Biochemist: The target is a Uma2 family endonuclease from Actinomycetes, with this sequence: MPDFCVAPREAIPHNSDPVPAEHVLLAVEITSKSNAEHDRKKKRWAYAHGPIPRYVLIDQFDDDGPAVTLFSKPKEGVYNQTIRVPFGDPVEIGDPFDLTMDTSRF

The starting minibinder is: MITIRDGRLRMEANDYVPEPISTLVRRLYNARREGASREEIERLLEAEARAFLAERRGEPPKYVVEINVPPGGPAAAAAARRYRRRRRR

This is the structural model for those sequences.
């Protein structure tokens, strides 16, 4: 279950709990020291199989420095596009939201 | 409409607006980094969500935003106490 997700209202019954992964348009995960790399990879696999078209990982513990990674274009359980930006740089999420996520105050 | 139960906040937005999504994600990240408790995060995000919805009255909802704040362990409880102490000064 993602820390943050967005789905179309029309796809979600009023009493639905939680939001079904097949309807999620955007998932966001925020790492902690306790959610080890194993758990991180397992969640990425699960979201690609949903499929969740856009998955954003906010990872202050990234080995190459604090970064935000956008995974997109899921096909057959694999995200085929990966865009990584360091904290401070915006990340373009794109359709259907036309969303630029501001990371300047992370 | 906003519902909160057992660490899950659900907001029904009546128009898509990029700023609410970006702002809520930033608030969640920063509160978690600073060691806020589940209850403090729920209160903060609820307040922010209500402000966004107040500006958008009168149209049917288009999106559901769901935020999940898991319960903390013993280390999280200690961090929450330090967080409250900093906020009280």
């Amino acid at each position: 279950m993602p820390d943050f997700c967005v789905a179309p209202r029309e796809a979600i019954p009023h009493n639905s709990d939680p939001v079904p992964a097949e309807h999620v348009l955007l998932a966001v995960e925020i790492t902690s020291k306790s959610n080890a790399e194993h758990d991180r990879k397992k969640k990425r696999w699960a979201y690609a199989h949903g499929p969740i078209p856009r998955y954003v990982l906010i990872d202050q513990f990234d080995d190459d420095g604090p970064a935000v990674t956008l995974f997109s274009k899921p096909k057959e359980g694999v995200y085929n596009q990966t865009i990584r930006v360091p904290f401070g740089d915006p990340v373009e999420i794109g359709d259907p939201f036309d969303l630029t996520m501001d990371t300047s105050r992370f | 409409m906003i519902t909160i139960r057992d660490g899950r906040l659900r907001m029904e937005a009546n128009d898509y607006v990029p700023e609410p999504i970006s702002t809520l994600v930033r608030r969640l990240y920063n509160a978690r980094r600073e060691g806020a408790s589940r209850e403090e995060i729920e209160r903060l995000l609820e307040a922010e969500a209500r402000a966004f919805l107040a500006e958008r009255r009168g149209e049917p909802p288009k999106y559901v935003v769901e935020i999940n704040v898991p319960p903390g362990g013993p280390a999280a409880a200690a961090a929450a106490r330090r967080y409250r102490r900093r906020r009280r000064r």

Structural biologist: All structures and outcomes here are computed predictions, so real binding may differ.

Biochemist: Tell me whether the first trial, E66N/I67M, affects binding.

Structural biologist: It seems to: predicted binding weakens sharply. Originally, binder E66 pairs its backbone with target C5 and touches target V19, while I67 rests against target F4. The variant cannot be placed reliably, so its contacts offer no explanation.

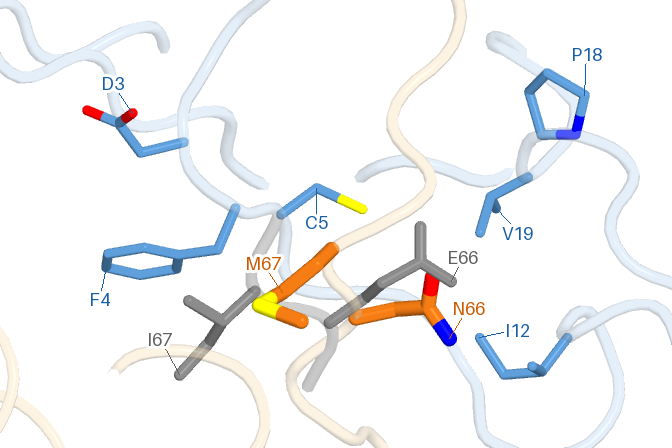
E66N/I67M near target F4, C5 and V19, with old side chains gray, new ones orange and target residues blue. Dashes in these pictures mark polar contacts in a single prediction; only those that persist from model to model count as bonds in the text.

Biochemist: Would V25I/Y29A be worth keeping?

Structural biologist: No, predicted binding declines. In the binder's first helix, I25 keeps valine's partners, but Y29 covers target I30, I58, F87 and F106, whereas alanine reaches only I30. Uncovering that hydrophobic patch probably hurts, though the edits aren't tested separately.

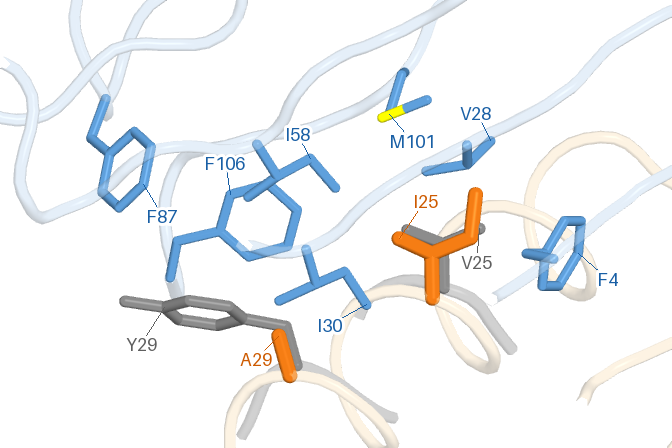
V25I/Y29A with target F4, I30, I58, F87 and F106.

Biochemist: My colleague thinks L28F/E66W binds more poorly than the running best. Is that true?

Structural biologist: Yes, the prediction agrees. Binder F28 adds target D3 to its contact with I30, and W66 spreads over target C5, I12 and V19. Binder R10, however, loses its hydrogen bond to target S16 and approaches the like-charged target R9, which may offset the extra packing.

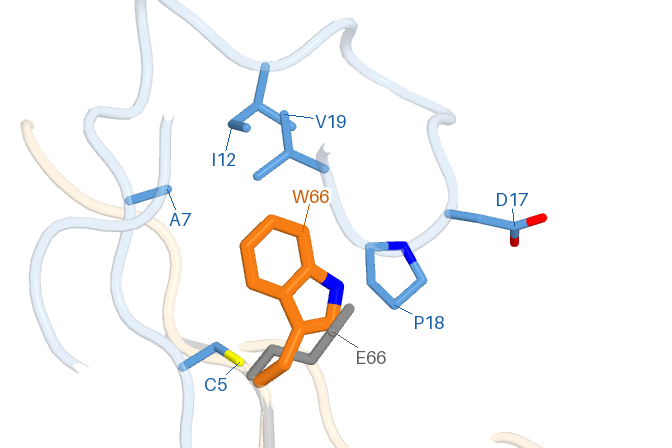
E66W with target C5, I12 and V19.

Biochemist: Does P70R affect binding?

Structural biologist: It seems to: predicted binding improves, making this the running best. Neither residue at this loop position holds a steady target contact here. Nearby, binder N68 gains packing against target D3 and loses a hydrogen bond to target P2. Attraction between arginine and the acidic D3 is plausible, but the contacts don't settle the cause.

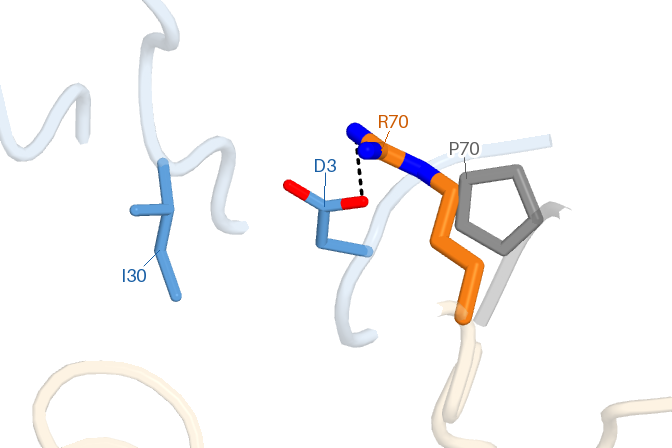
P70R with target D3 and I30.

Biochemist: If R86A were adopted, would it be worth keeping?

Structural biologist: Not especially; predicted binding barely changes. Neither side chain engages the target from this spot in the binder's third helix, and R86 stays.

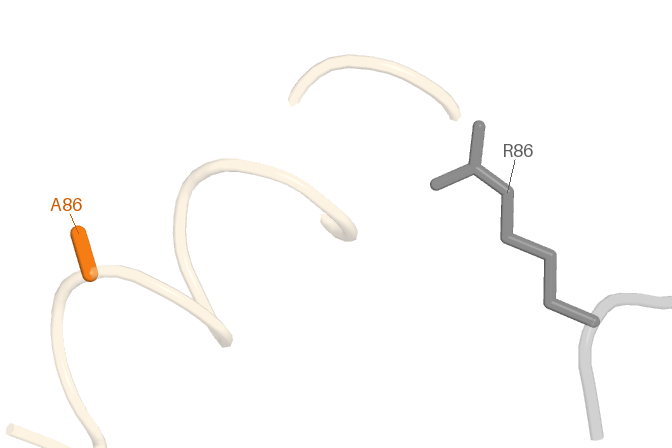
R86A, with the old binder overlaid on the new pose and no target residue close enough to draw.

Biochemist: Is R26Q/K62E a poorer binder than the running best, as my colleague suspects?

Structural biologist: Yes, far poorer in the prediction. Binder Q26 still lies against target R105 and F106, and E62 keeps the backbone bond to target R9. Elsewhere, binder R8 loses its salt bridge to target D17, but the contacts don't clearly explain so large a drop.

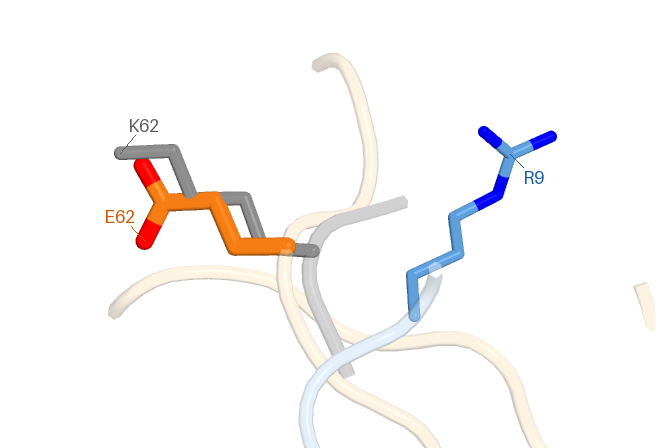
K62E beside target R9.

Biochemist: Tell me whether V17T/Y63R changes binding.

Structural biologist: Modelled binding weakens greatly. Binder V17, on the first helix, and Y63, on the third strand, both touch target F97. Neither replacement does, although R63 still reaches target V6 and L25. Polar side chains probably suit this greasy surface poorly.

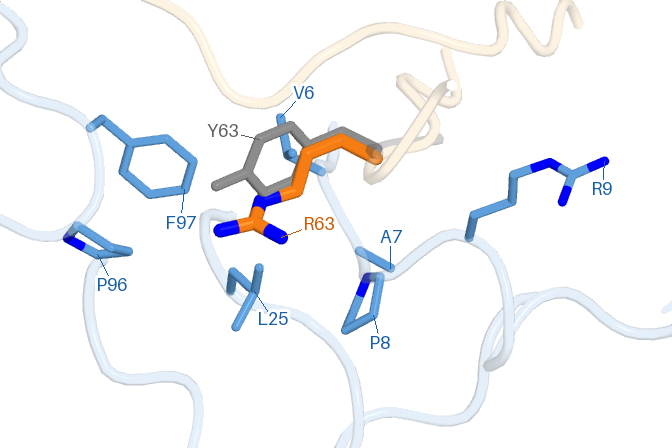
Y63R with target V6, L25 and F97.

Biochemist: Is V64D worth adopting?

Structural biologist: No, predicted binding falls steeply. Aspartate keeps the backbone bond to target A7 and the packing against target R9 and I12, even adding a salt bridge to R9. That may not repay the cost of partly burying a charge and replacing valine, which favors strands. Binder R8 and R10 also lose their links to target D17 and S16.

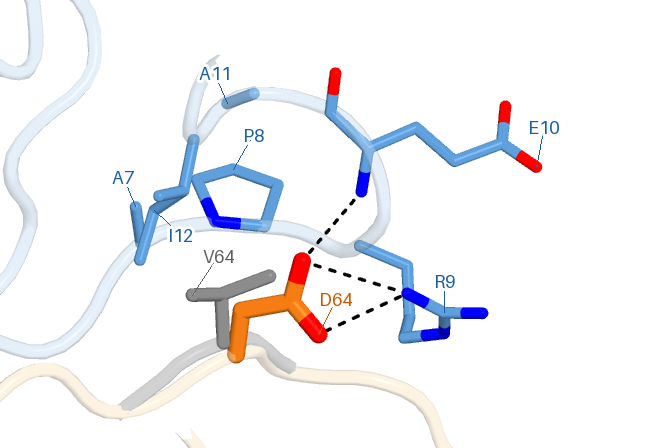
V64D with target A7, R9 and I12.

Biochemist: My colleague expects V25F to bind less well than the running best. Your opinion?

Structural biologist: The prediction agrees, by a wide margin. Binder V25 nestles against target F4, V28 and M101, and phenylalanine adds target I30 and I58. I infer that the ring is too bulky for the helix to sit comfortably, despite touching more.

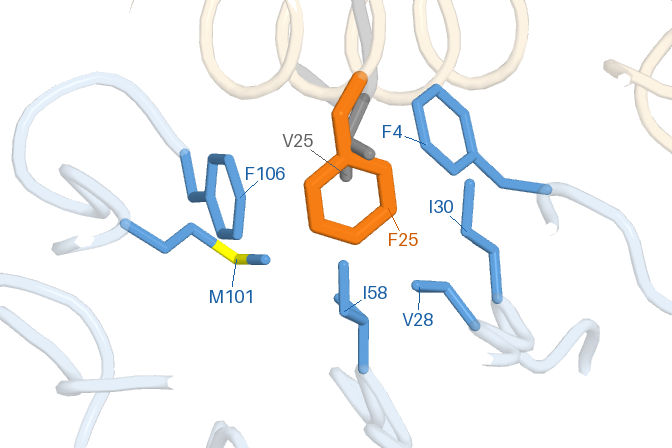
V25F among target F4, V28, I30, I58 and M101.

Biochemist: Does L28E/K62W make a difference?

Structural biologist: It seems to: predicted binding is much weaker. Binder W62 keeps the backbone bond to target R9. E28 still touches target I30, but replaces leucine's hydrophobic tip with a negative charge near target D3. Repulsion may contribute, as may the lost salt bridge between binder R8 and target D17.

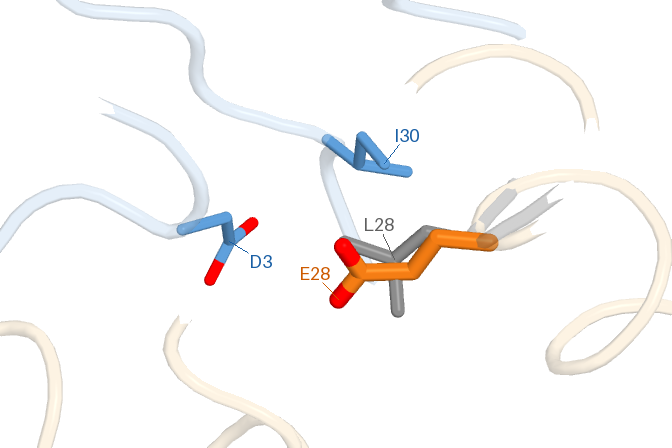
L28E with target D3 and I30.

Biochemist: Would you keep R26Q/N30P?

Structural biologist: No, computed binding declines sharply. Binder residue 26 shifts from target R105 and F106 to D102, and residue 30 loses its hydrogen bond to the target R105 backbone. Proline may distort the helix, although R26Q now appears in two poor variants and could share the blame.

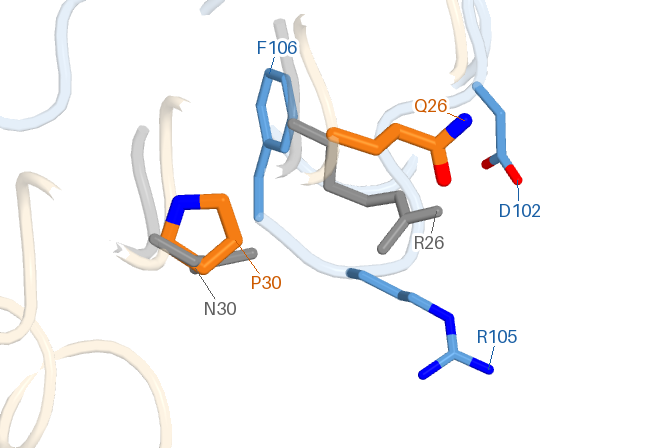
R26Q/N30P with target D102, R105 and F106.

Biochemist: Is my colleague right that K62S/E66I trails the running best?

Structural biologist: Yes, predicted binding is weaker. Both strand positions keep their backbone bonds, but binder residue 66 exchanges packing against target M1 and V19 for C5. Binder R10 also moves its hydrogen bond from target S16 to I12. Which change matters is unclear.

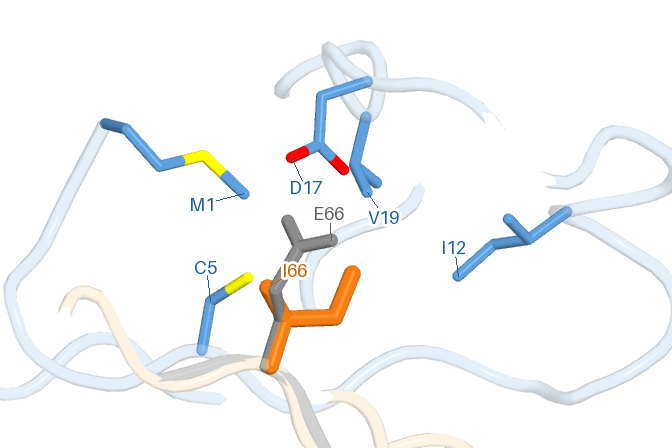
E66I with target M1, C5 and V19.

Biochemist: Tell me whether Y29F affects binding.

Structural biologist: It doesn't appear to in the prediction, so tyrosine stays. Phenylalanine covers the same target I30, I58, F87 and F106, and adds Q60. That suggests the ring does the work and the hydroxyl is dispensable.

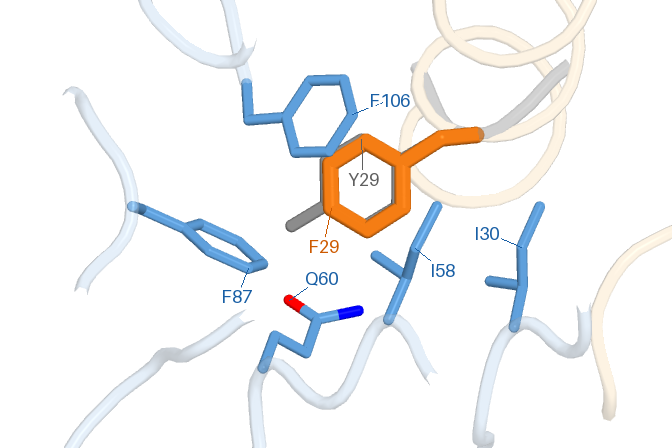
Y29F with target I30, I58, Q60, F87 and F106.

Biochemist: Would R32Y be worth keeping?

Structural biologist: No, predicted binding declines. This binder helix position gives up a salt bridge with target D3 for packing against target I30, apparently an unfavorable exchange for tyrosine.

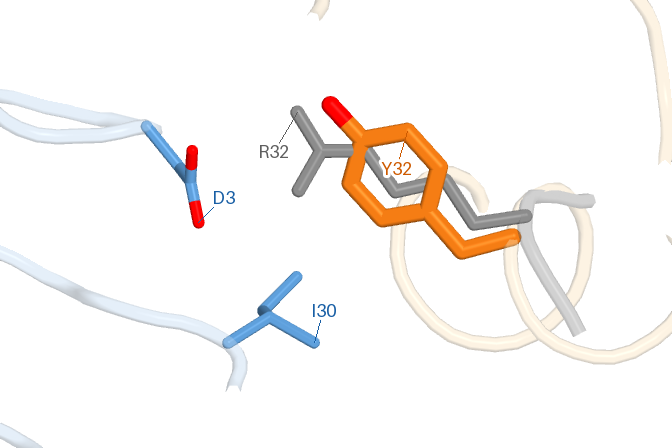
R32Y with target D3 and I30.

Biochemist: My colleague thinks R26W/E66D binds more poorly than the running best. Do you?

Structural biologist: No, predicted binding is comparable, and the pair isn't carried forward. Binder W26 removes a positive charge beside target R105 and hydrogen-bonds to its backbone, while binder N30 loses its own bond there. The shorter D66 keeps target C5 and V19 but loses M1. Gains and losses may cancel.

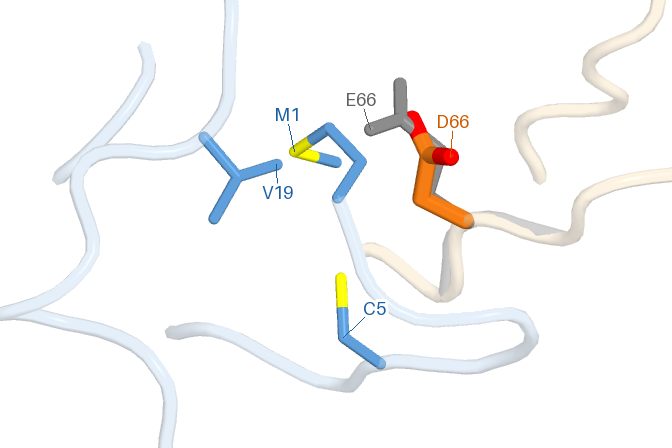
E66D with target M1, C5 and V19.

Biochemist: Does R26E/V65I affect binding?

Structural biologist: It seems to: predicted binding improves, and both edits join P70R in the running best. Binder E26 still lies against target R105 and F106, without arginine's like charge, though no salt bridge appears. On the strand, I65 reaches target V6 as well as F4. Charge relief, fuller packing or both could be responsible.

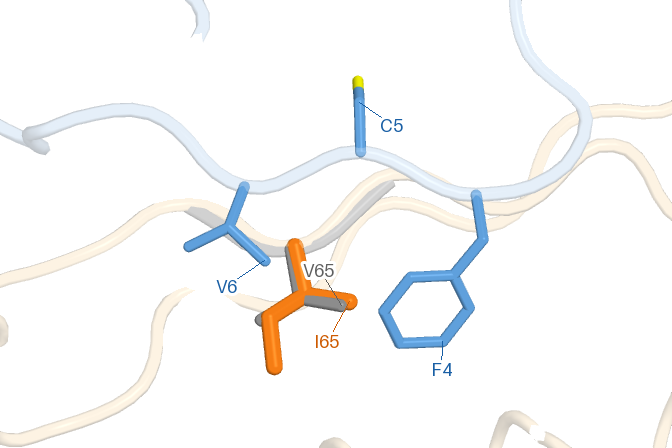
V65I with target F4, C5 and V6.

Biochemist: If S22N/R32I were adopted, would it help?

Structural biologist: Not especially; predicted binding barely changes, so neither is kept. Binder N22 hydrogen-bonds to the backbone of target T100 as well as D102. I32 trades the salt bridge with target D3 for contact with target I30, perhaps offsetting that gain.

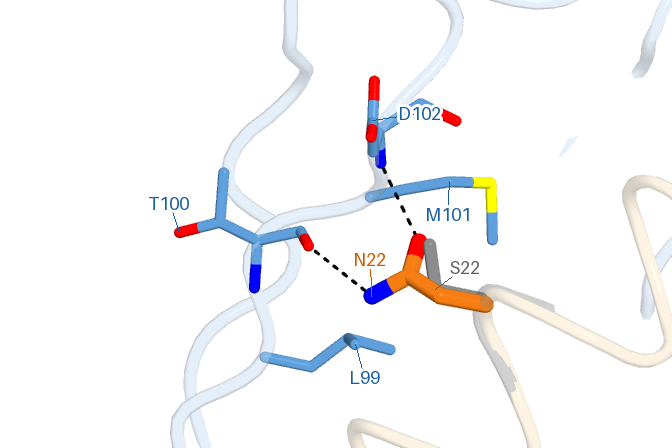
S22N with target T100 and D102.

Biochemist: Does S22N/Y29F bind less well than the running best, as my colleague believes?

Structural biologist: No, modelled binding is similar, and the running best stands. Binder N22 again adds the bond to target T100, and F29 keeps all of tyrosine's partners. The extra hydrogen bond seems to buy little, perhaps because water serves that backbone equally well.

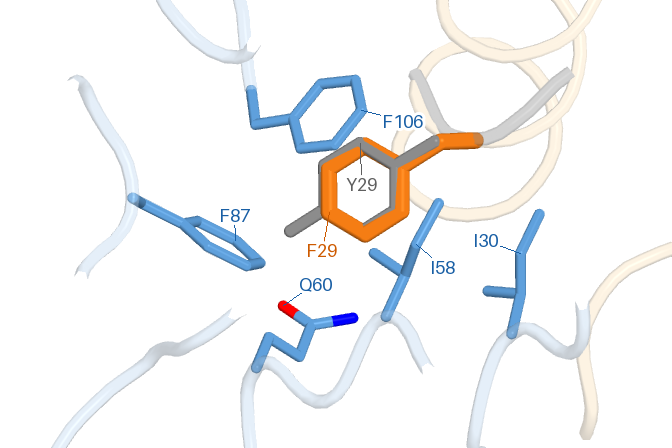
Y29F amid target I30, I58, Q60, F87 and F106.

Biochemist: Tell me whether S22Q/K62E affects binding.

Structural biologist: Not appreciably in the prediction, so it isn't adopted. Binder Q22 keeps the bond to target D102 and adds packing there and against target M101, while E62 retains its backbone bond to target R9. K62E is thus tolerated here, suggesting that its earlier poor showing depends on R26Q or the surrounding sequence.

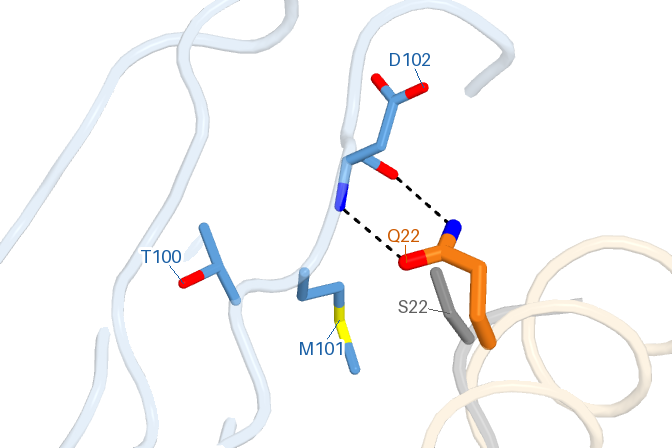
S22Q with target T100, M101 and D102.

Biochemist: Which design is best overall?

Structural biologist: The one carrying R26E/V65I/P70R, which is predicted to bind far better than the start: MITIRDGRLRMEANDYVPEPISTLVERLYNARREGASREEIERLLEAEARAFLAERRGEPPKYVIEINVRPGGPAAAAAARRYRRRRRR

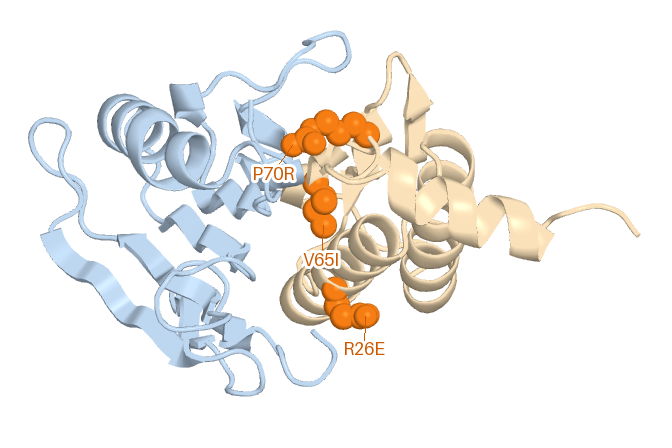
The final complex, with the target pale blue, the binder pale orange and the R26E/V65I/P70R side chains as orange spheres.

Biochemist: What does this target want from a binder?

Structural biologist: The predictions favor a paired strand beside a hydrophobic helix face. Binder positions 62, 64, 66 and 68 make backbone bonds to target R9, A7, C5 and D3. Along that strand, they favor an aromatic at 63, valine over aspartate at 64, and branched hydrophobics at 65 and 67 against target F4.

On the helix, binder V17, I21, L24 and L28 supply nonpolar cover for a surface including target F97, F4 and I30. Position 25 does best compact, and 29 with an aromatic ring.

Around the edge, the best design pairs binder R8 with target D17, binder E12 with target R9, and binder R32 and R70 with target D3, while binder E26 faces target R105. The predictions argue against bulk at 25 and, less certainly because those edits come in pairs, against polar replacements at 17, 28 and 63 or proline at 30. Added contacts alone are no sign of a better design.